Q: The target is the bacterial iron-binding protein IscA: MQGTTLPVQITERAVARIKQLLARRGKPDAYLRIGVRAGGCSGLEYVMQPEDAPRPNDLQFEHEGLRILIDPKSARILQGTTIDYTGELIGSGFRFHNPNAKRQCGCGTSFSL

The starting minibinder is: SGLDKMLDRIEKMSLEEARDFVLKFLALPPGEDKSQFKNLSKEQYKKLYKVIMNAPDVPDEEYVARVKAVAQ

Folding the sequences together gives this model.
């Protein structure tokens, strides 16, 4: 599909882990919401959670079998962010690298997966 | 809440620090003028951060209206 570009890069490891987590919750076909909220050392926390349906203003993407929802404001904030899965035992194991942030912080991720 | 903690943190910043911190999240649609947000009070930057980070999705027209209302 042309003309729509996912604003984030999601590594192969991250895609695999997200699919695994959705399946473990009994929701392999759920949408994945990616967004931000207030908090964290940088002033934002990353949100990834399953959702059953898009909201009216969501941007929708397909990436490696994931159906992804991002609100327009969050999409502009997240532009260029890489989402990786490192498998670290502390925290969720996901790492967000935002090239526009002056400091990278491994904390502050809000997950429902 | 994470919002409340950030508002407390902004209160402790200098005005210049609060401006720089909050404006990096402003995320206006293309073509919108940012100049009206560069000379706000500390209280206005706290309100602006709150509007930017509000969880409910809104259309871009409403987002722009809400952030401009803070600057008035």
């Amino acid at each position: 599909m042309q003309g729509t570009t996912l604003p984030v890069q999601i590594t192969e490891r991250a895609v695999a882990r997200i699919k695994q987590l959705l399946a473990r919750r009994g929701k392999p076909d759920a949408y994945l919401r990616i967004g931000v909220r207030a908090g964290g050392c940088s002033g934002l926390e990353y949100v990834m959670q399953p959702e059953d349906a898009p909201r009216p203003n969501d941007l929708q993407f397909e990436h490696e079998g994931l159906r992804i929802l991002i609100d327009p404001k969050s999409a502009r904030i997240l532009q260029g962010t890489t989402i990786d899965y490192t498998g670290e035992l502390i925290g969720s194991g996901f790492r967000f690298h935002n090239p526009n942030a002056k400091r990278q912080c491994g904390c502050g991720t809000s997950f429902s997966l | 809440s994470g919002l409340d903690k950030m508002l407390d943190r902004i209160e402790k910043m200098s005005l210049e620090e609060a401006r720089d911190f909050v404006l990096k999240f402003l995320a206006l649609p293309p073509g919108e003028d940012k100049s009206q947000f560069k000379n706000l009070s500390k209280e206005q930057y706290k309100k602006l951060y709150k509007v930017i980070m509000n969880a409910p999705d809104v259309p871009d027209e409403e987002y722009v209206a809400r952030v401009k209302a803070v600057a008035q």

A: All structures and effects on binding described here are computed, not measured.

Q: Step one is R9->F. What happens?

A: Binder R9, in helix 1, hydrogen-bonds to the backbone of target C41. The edit is predicted to impair binding. F9 finds no lasting contact, though binder M6 and M53 gain packing against target G43 and L44. Phenylalanine's side chain cannot donate a hydrogen bond, which probably explains the loss. The start remains the baseline.

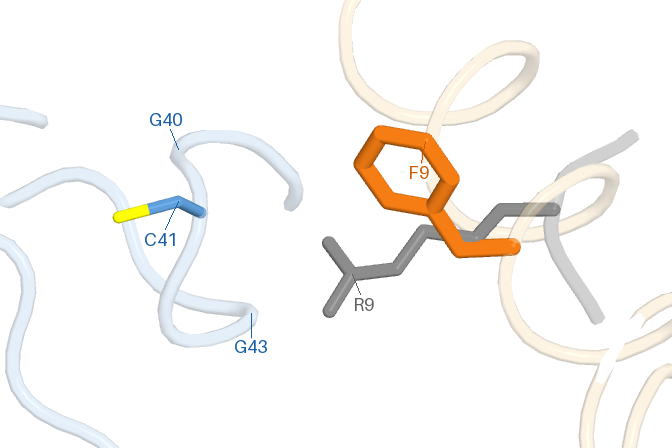
R9->F near target G40, C41 and G43, with the old side chain gray, the new one orange and target residues blue. Each close-up shows one of several predicted models, with close polar atoms joined by dashes; a bond that most other predictions lack is treated as absent in the text.

Q: What about A27->Y/P59->Y?

A: Both are in binder loops. A27 lies against target R76 and I77, with its backbone hydrogen-bonded to R76, while P59 rests on target N57. The variant ranks far worse and is dropped. The model cannot place it reliably. A tyrosine may be too bulky for the space alanine fills, but either edit could be responsible.

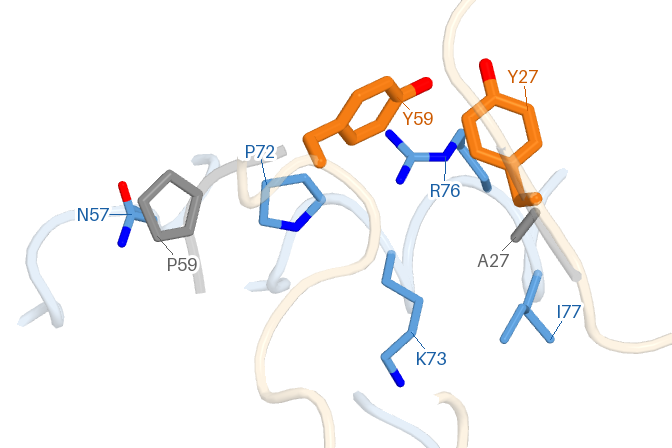
A27->Y/P59->Y overlaid on the earlier pose, with target N57, R76 and I77.

Q: And F25->L/Y49->H?

A: F25, in binder helix 2, covers target G43 and L44. Y49, in helix 3, meets target A38 and hydrogen-bonds to the G43 backbone. This pair is far less likely to bind, by the model, and no dependable pose emerges. Glycines leave a loop's backbone exposed, and smaller side chains may cover it poorly or fall short of the hydrogen bond. The baseline stands.

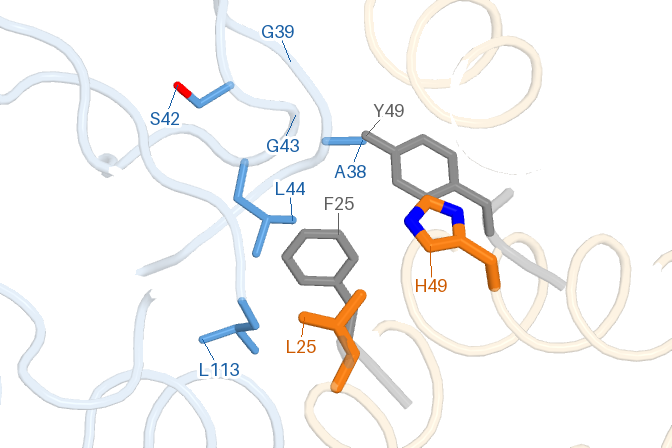
F25->L/Y49->H beside target A38, G43 and L44.

Q: How does L3->K/P59->I fare?

A: L3, in binder helix 1, makes a nonpolar contact with target A38, and P59 sits against target N57. The edits are predicted to be very damaging and are not kept. The binder's position becomes uncertain. Lysine may be a poor partner for alanine's methyl group, or losing proline may loosen the loop.

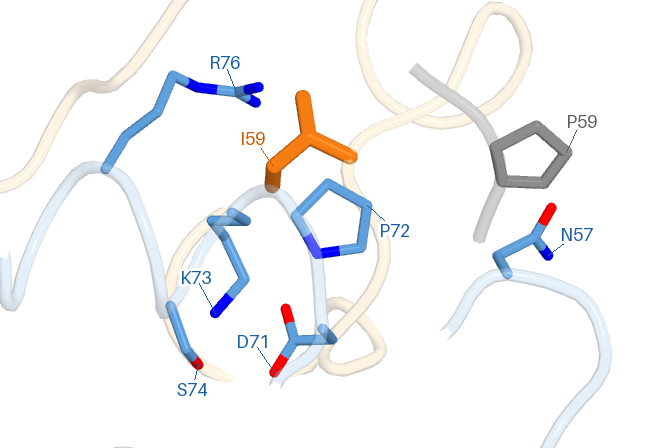
P59->I superimposed on the earlier pose, near target N57, P72 and K73.

Q: What does P56->D do?

A: P56, in the binder loop after helix 3, has no lasting contact with the target. The edit is predicted to improve binding and becomes the baseline. D56 forms a salt bridge with K73 on the target's helix, though it also approaches the like-charged target D71.

Elsewhere, binder F21 gains packing on target S42 and binder A55 on K73, while binder D57 gains a hydrogen bond to the target N57 backbone. D57 loses its salt bridge to target R55, and binder A27 and I52 each lose a contact. The new charge pair plausibly outweighs these costs.

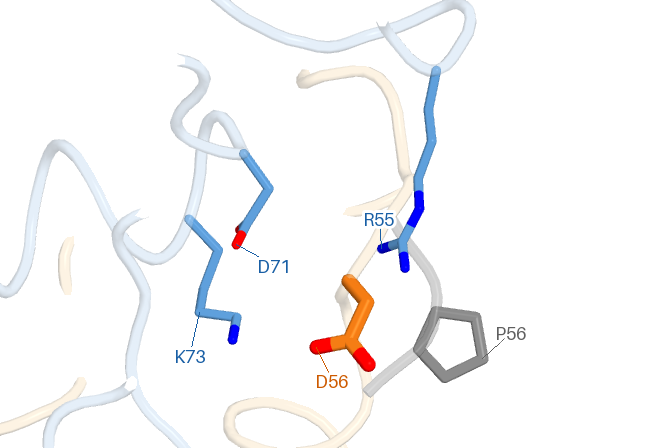
P56->D among target R55, D71 and K73.

Q: What follows from V58->A?

A: V58, in that same binder loop, only grazes target N57 and P72. The edit is predicted to destabilize the complex, so valine stays. The A58 backbone hydrogen-bonds to target R76 and binder M6 and M53 add contacts, but binder P29, A55 and D57 lose their packing on target R76, K73 and R55, respectively. Valine may help hold the loop's shape, though these mixed changes give no clear explanation.

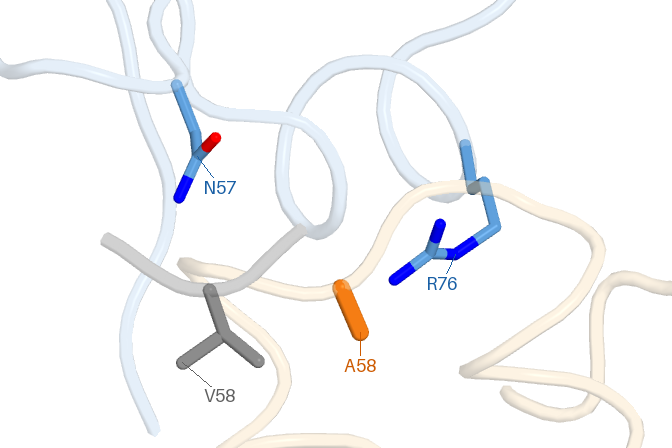
V58->A with target N57 and R76.

Q: Next is L28->E/A55->I. What is the result?

A: In the binder's loops, L28 brushes target R76 and A55 nestles against target K73. The pair ranks far below the baseline and is discarded. No trustworthy pose results. Glutamate near arginine looks attractive, but leucine may support the binder's own fold, or branched isoleucine may crowd K73.

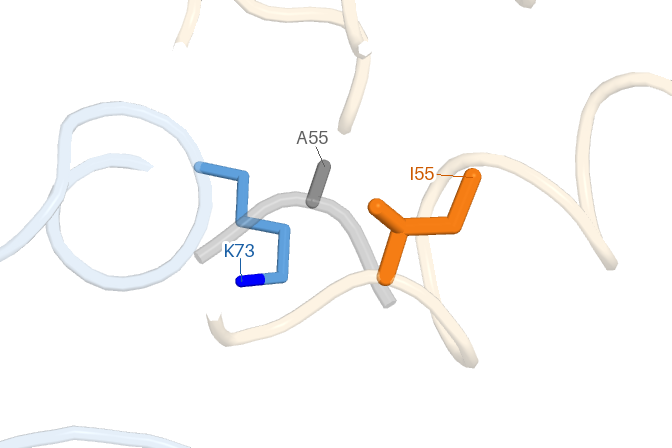
A55->I next to target K73.

Q: And G2->Y/P30->W?

A: G2, at the start of binder helix 1, lightly touches target A38 and G39. Loop residue P30 has no persistent contact. Binding is predicted to be severely impaired, and the baseline is unchanged. The model finds no convincing placement. The rings may obstruct the approach or disturb the binder's shape, but there are no contacts to confirm either.

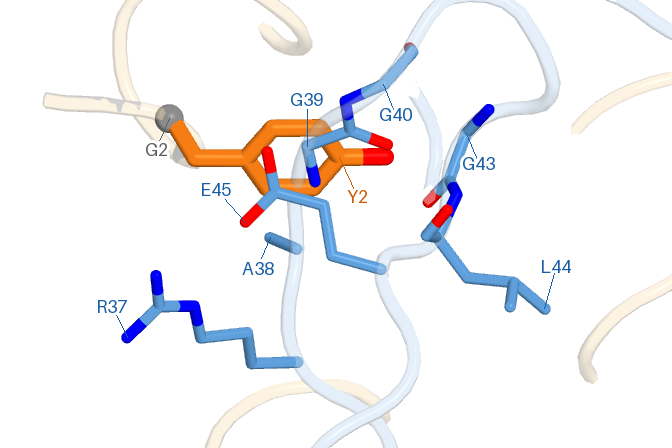
G2->Y laid over the earlier pose, near target A38, G39 and G40.

Q: What about F25->Y/I52->W?

A: Binder F25 lies on target G43 and L44, while I52, in helix 3, now just skims target K73 and I77. By the model, this variant is much less likely to bind, and it is set aside. Its pose is unresolved. The added hydroxyl may not suit a nonpolar contact, or tryptophan may be too large beside the target's helix.

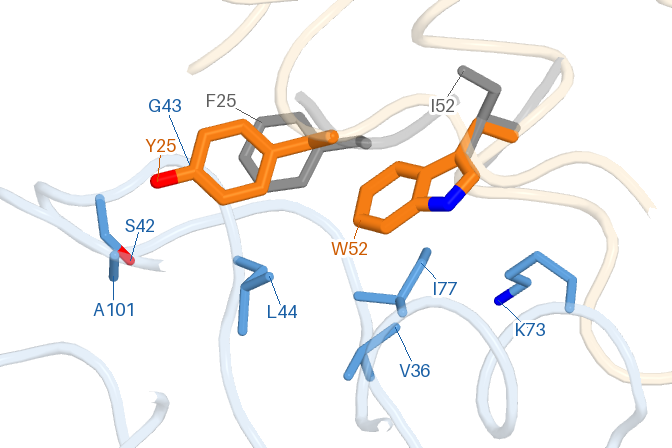
F25->Y/I52->W overlaid on the earlier pose, with target G43, L44, K73 and I77.

Q: How does F21->L/A55->S turn out?

A: F21, in binder helix 2, presses on target S42 and G43, and binder A55 on target K73. The pair is predicted to be advantageous, and both edits join the baseline. L21 only grazes S42 and G43, as S55 does target D71 and K73.

The gains lie elsewhere: binder M6 reaches target G43, F25 reaches target I77, and the I52 backbone regains a hydrogen bond to K73, although binder D57 loses its bond to target N57. Lighter contact at the edited sites may let neighbors settle closer, but neither edit can be credited alone.

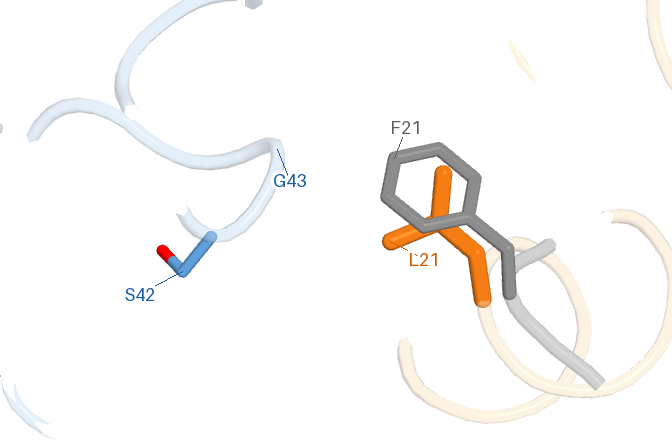
F21->L beside target S42 and G43.

Q: What happens with R9->L/D56->E?

A: Binder R9 now hydrogen-bonds to the backbone of both target G40 and C41, and binder D56 pairs with target K73 near D71. The edits are predicted to destabilize the complex greatly, and neither is retained. L9 makes no stable contact, and E56 merely brushes target V36 and R55, without the salt bridge. Binder Y49 also loses a hydrogen bond to target G39. Losing two polar anchors together is the likely cause: glutamate keeps the charge, but its extra length apparently misplaces it.

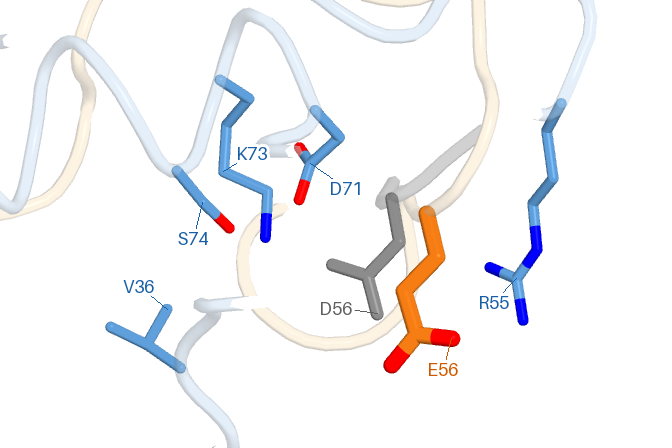
D56->E with target V36, R55, D71 and K73.

Q: And K24->Q/P30->E/P59->S/V67->L?

A: K24, in binder helix 2, makes glancing contact with target S42, N100 and A101, and binder P59 rests on target N57. Neither P30 nor V67, in helix 4, has a lasting target contact. This set ranks better, and all four edits enter the baseline.

Q24 hydrogen-bonds to the backbone of target K102, S59 only skims N57, and E30 and L67 still lack steady contacts. A neutral amide may suit the neighborhood of a lysine better than another positive charge, though this step does not isolate that edit.

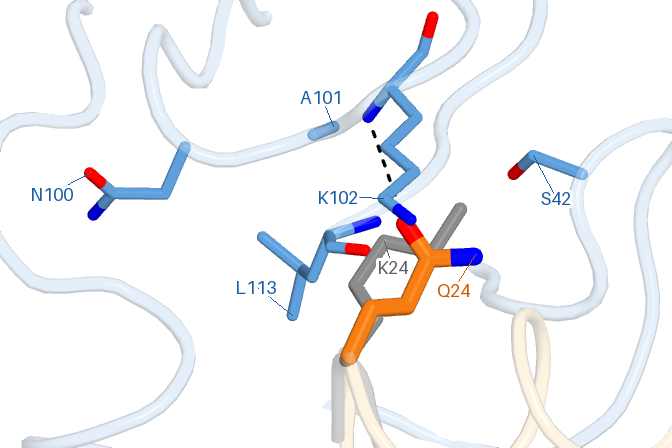
K24->Q near target S42, N100, A101 and K102.

Q: What does Y49->V/V58->Q do?

A: Binder Y49 lies against target A38 and hydrogen-bonds to the backbone of G39 and G43, while binder V58 brushes target N57. The pair is predicted to be highly damaging, so the baseline holds. V49 loses steady contact, and Q58 touches N57 just as lightly as valine.

Binder D56 and D57 add contacts, but L3, M6 and R9 lose theirs with target A38, G39 and G40, respectively. This suggests that tyrosine's reach and hydroxyl help seat the target loop against helix 1, although the edit at 58 may contribute.

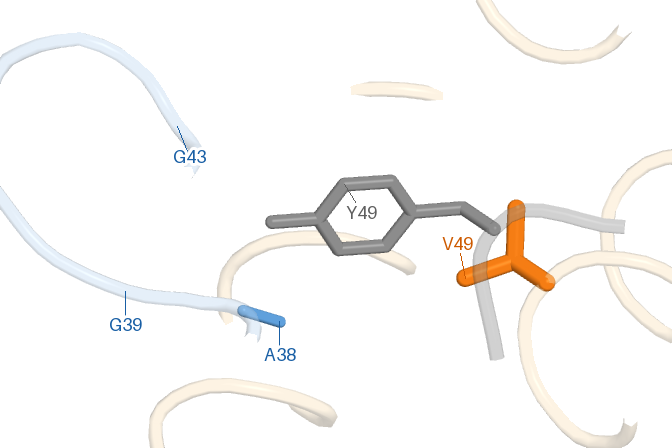
Y49->V facing target A38, G39 and G43.

Q: How about M6->S/L21->F/P29->V/D56->T?

A: On the binder, M6 covers target G39 and G43, L21 grazes target S42, P29 leans on target R76, and D56 pairs with target K73. The combination ranks far worse and is not carried forward. S6 hardly reaches the glycines, V29 loses contact, and T56 touches K73 without a salt bridge.

F21 regains packing on S42 and G43, and a few other contacts appear, but binder A27 lets go of target R76 and I77, and Y49 of target G39. A weaker hold on both the target's loop and its helix is the probable reason.

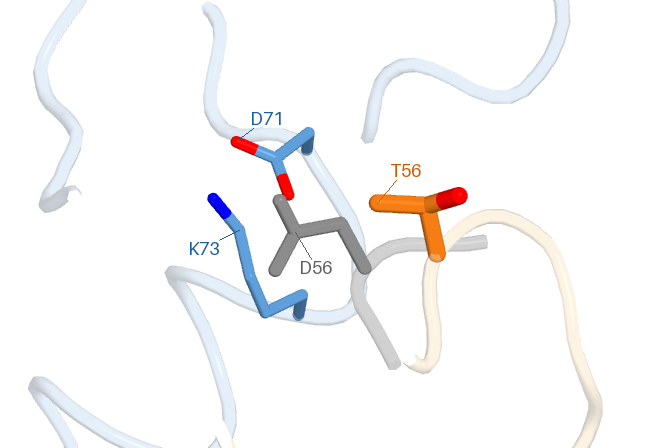
D56->T near target D71 and K73, with the old binder superimposed on the new pose.

Q: What comes of S55->W?

A: Binder S55 lightly touches target D71 and K73. The edit is predicted to impair binding, and serine stays. W55 spreads over target R33, G35, V36 and V47, hydrogen-bonds to the V36 backbone, and bonds through its own backbone to target R55. Binder N54 and D57 gain hydrogen bonds too. However, binder D56 moves away from D71 and loses its salt bridge to K73. The large ring seems to rearrange the loop at a cost that its extra contacts do not repay.

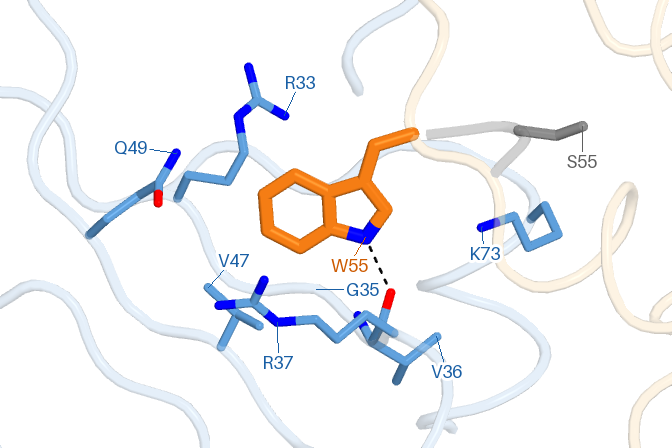
S55->W with target R33, G35, V36, V47 and K73, the old binder overlaid on the new pose.

Q: And Q24->R/S55->K?

A: Binder Q24 hydrogen-bonds to the target K102 backbone, and binder S55 skims target D71 and K73. The variant is far less likely to bind, by the model, and the baseline is kept. No reliable pose is found. Both edits put a long, positive side chain near a target lysine, so repulsion or crowding is plausible.

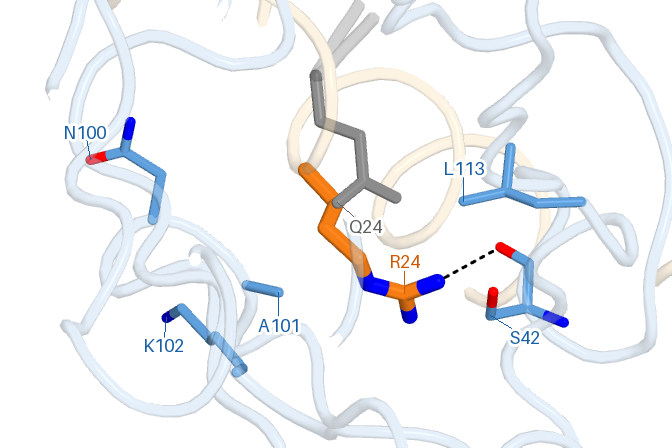
Q24->R near target S42, A101 and K102.

Q: Which design ranks best overall?

A: The baseline from step twelve, carrying F21->L/K24->Q/P30->E/A55->S/P56->D/P59->S/V67->L. It ranks far better than the start, and its interface is predicted with confidence. Its sequence is: SGLDKMLDRIEKMSLEEARDLVLQFLALPEGEDKSQFKNLSKEQYKKLYKVIMNSDDVSDEEYVARLKAVAQ

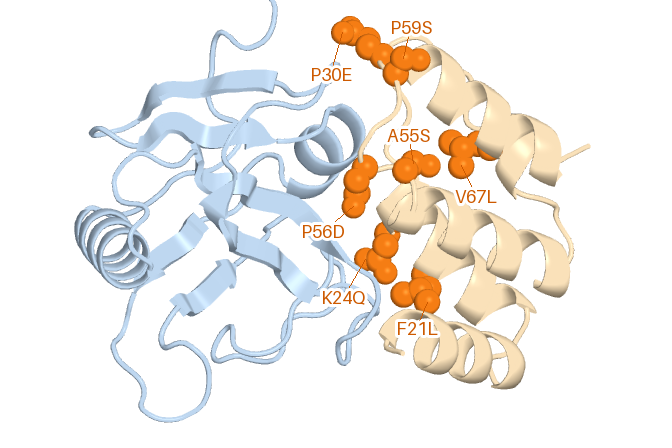
The whole final complex, with the target pale blue, the binder pale orange and side chains that differ from the start as orange spheres.

Q: What does this target want from a binder?

A: The predictions favor holding two patches together. The target's glycine-rich loop, A38 to L44, suits nonpolar cover from binder L3, M6, F25 and M53, plus long hydrogen-bond donors, R9 and Y49, that reach its backbone. Nearby, neutral binder Q24 meets the backbone of target K102.

The target's helix suits acidic partners: binder D56 for K73 and D60 for R76. Binder A27 and I52 add backbone hydrogen bonds there, and P29 and Y63 add packing. A small residue at binder position 55 appears to leave D56 well placed.

The predictions argue against removing the donors at 9 and 49, altering the aspartate at 56, shrinking V58, putting bulk at 27, 52 or 55, or adding positive charge near the target's lysines. Many of these edits appear only in combination, so the best-supported choices are arginine at 9, serine over tryptophan at 55, aspartate at 56 and valine at 58.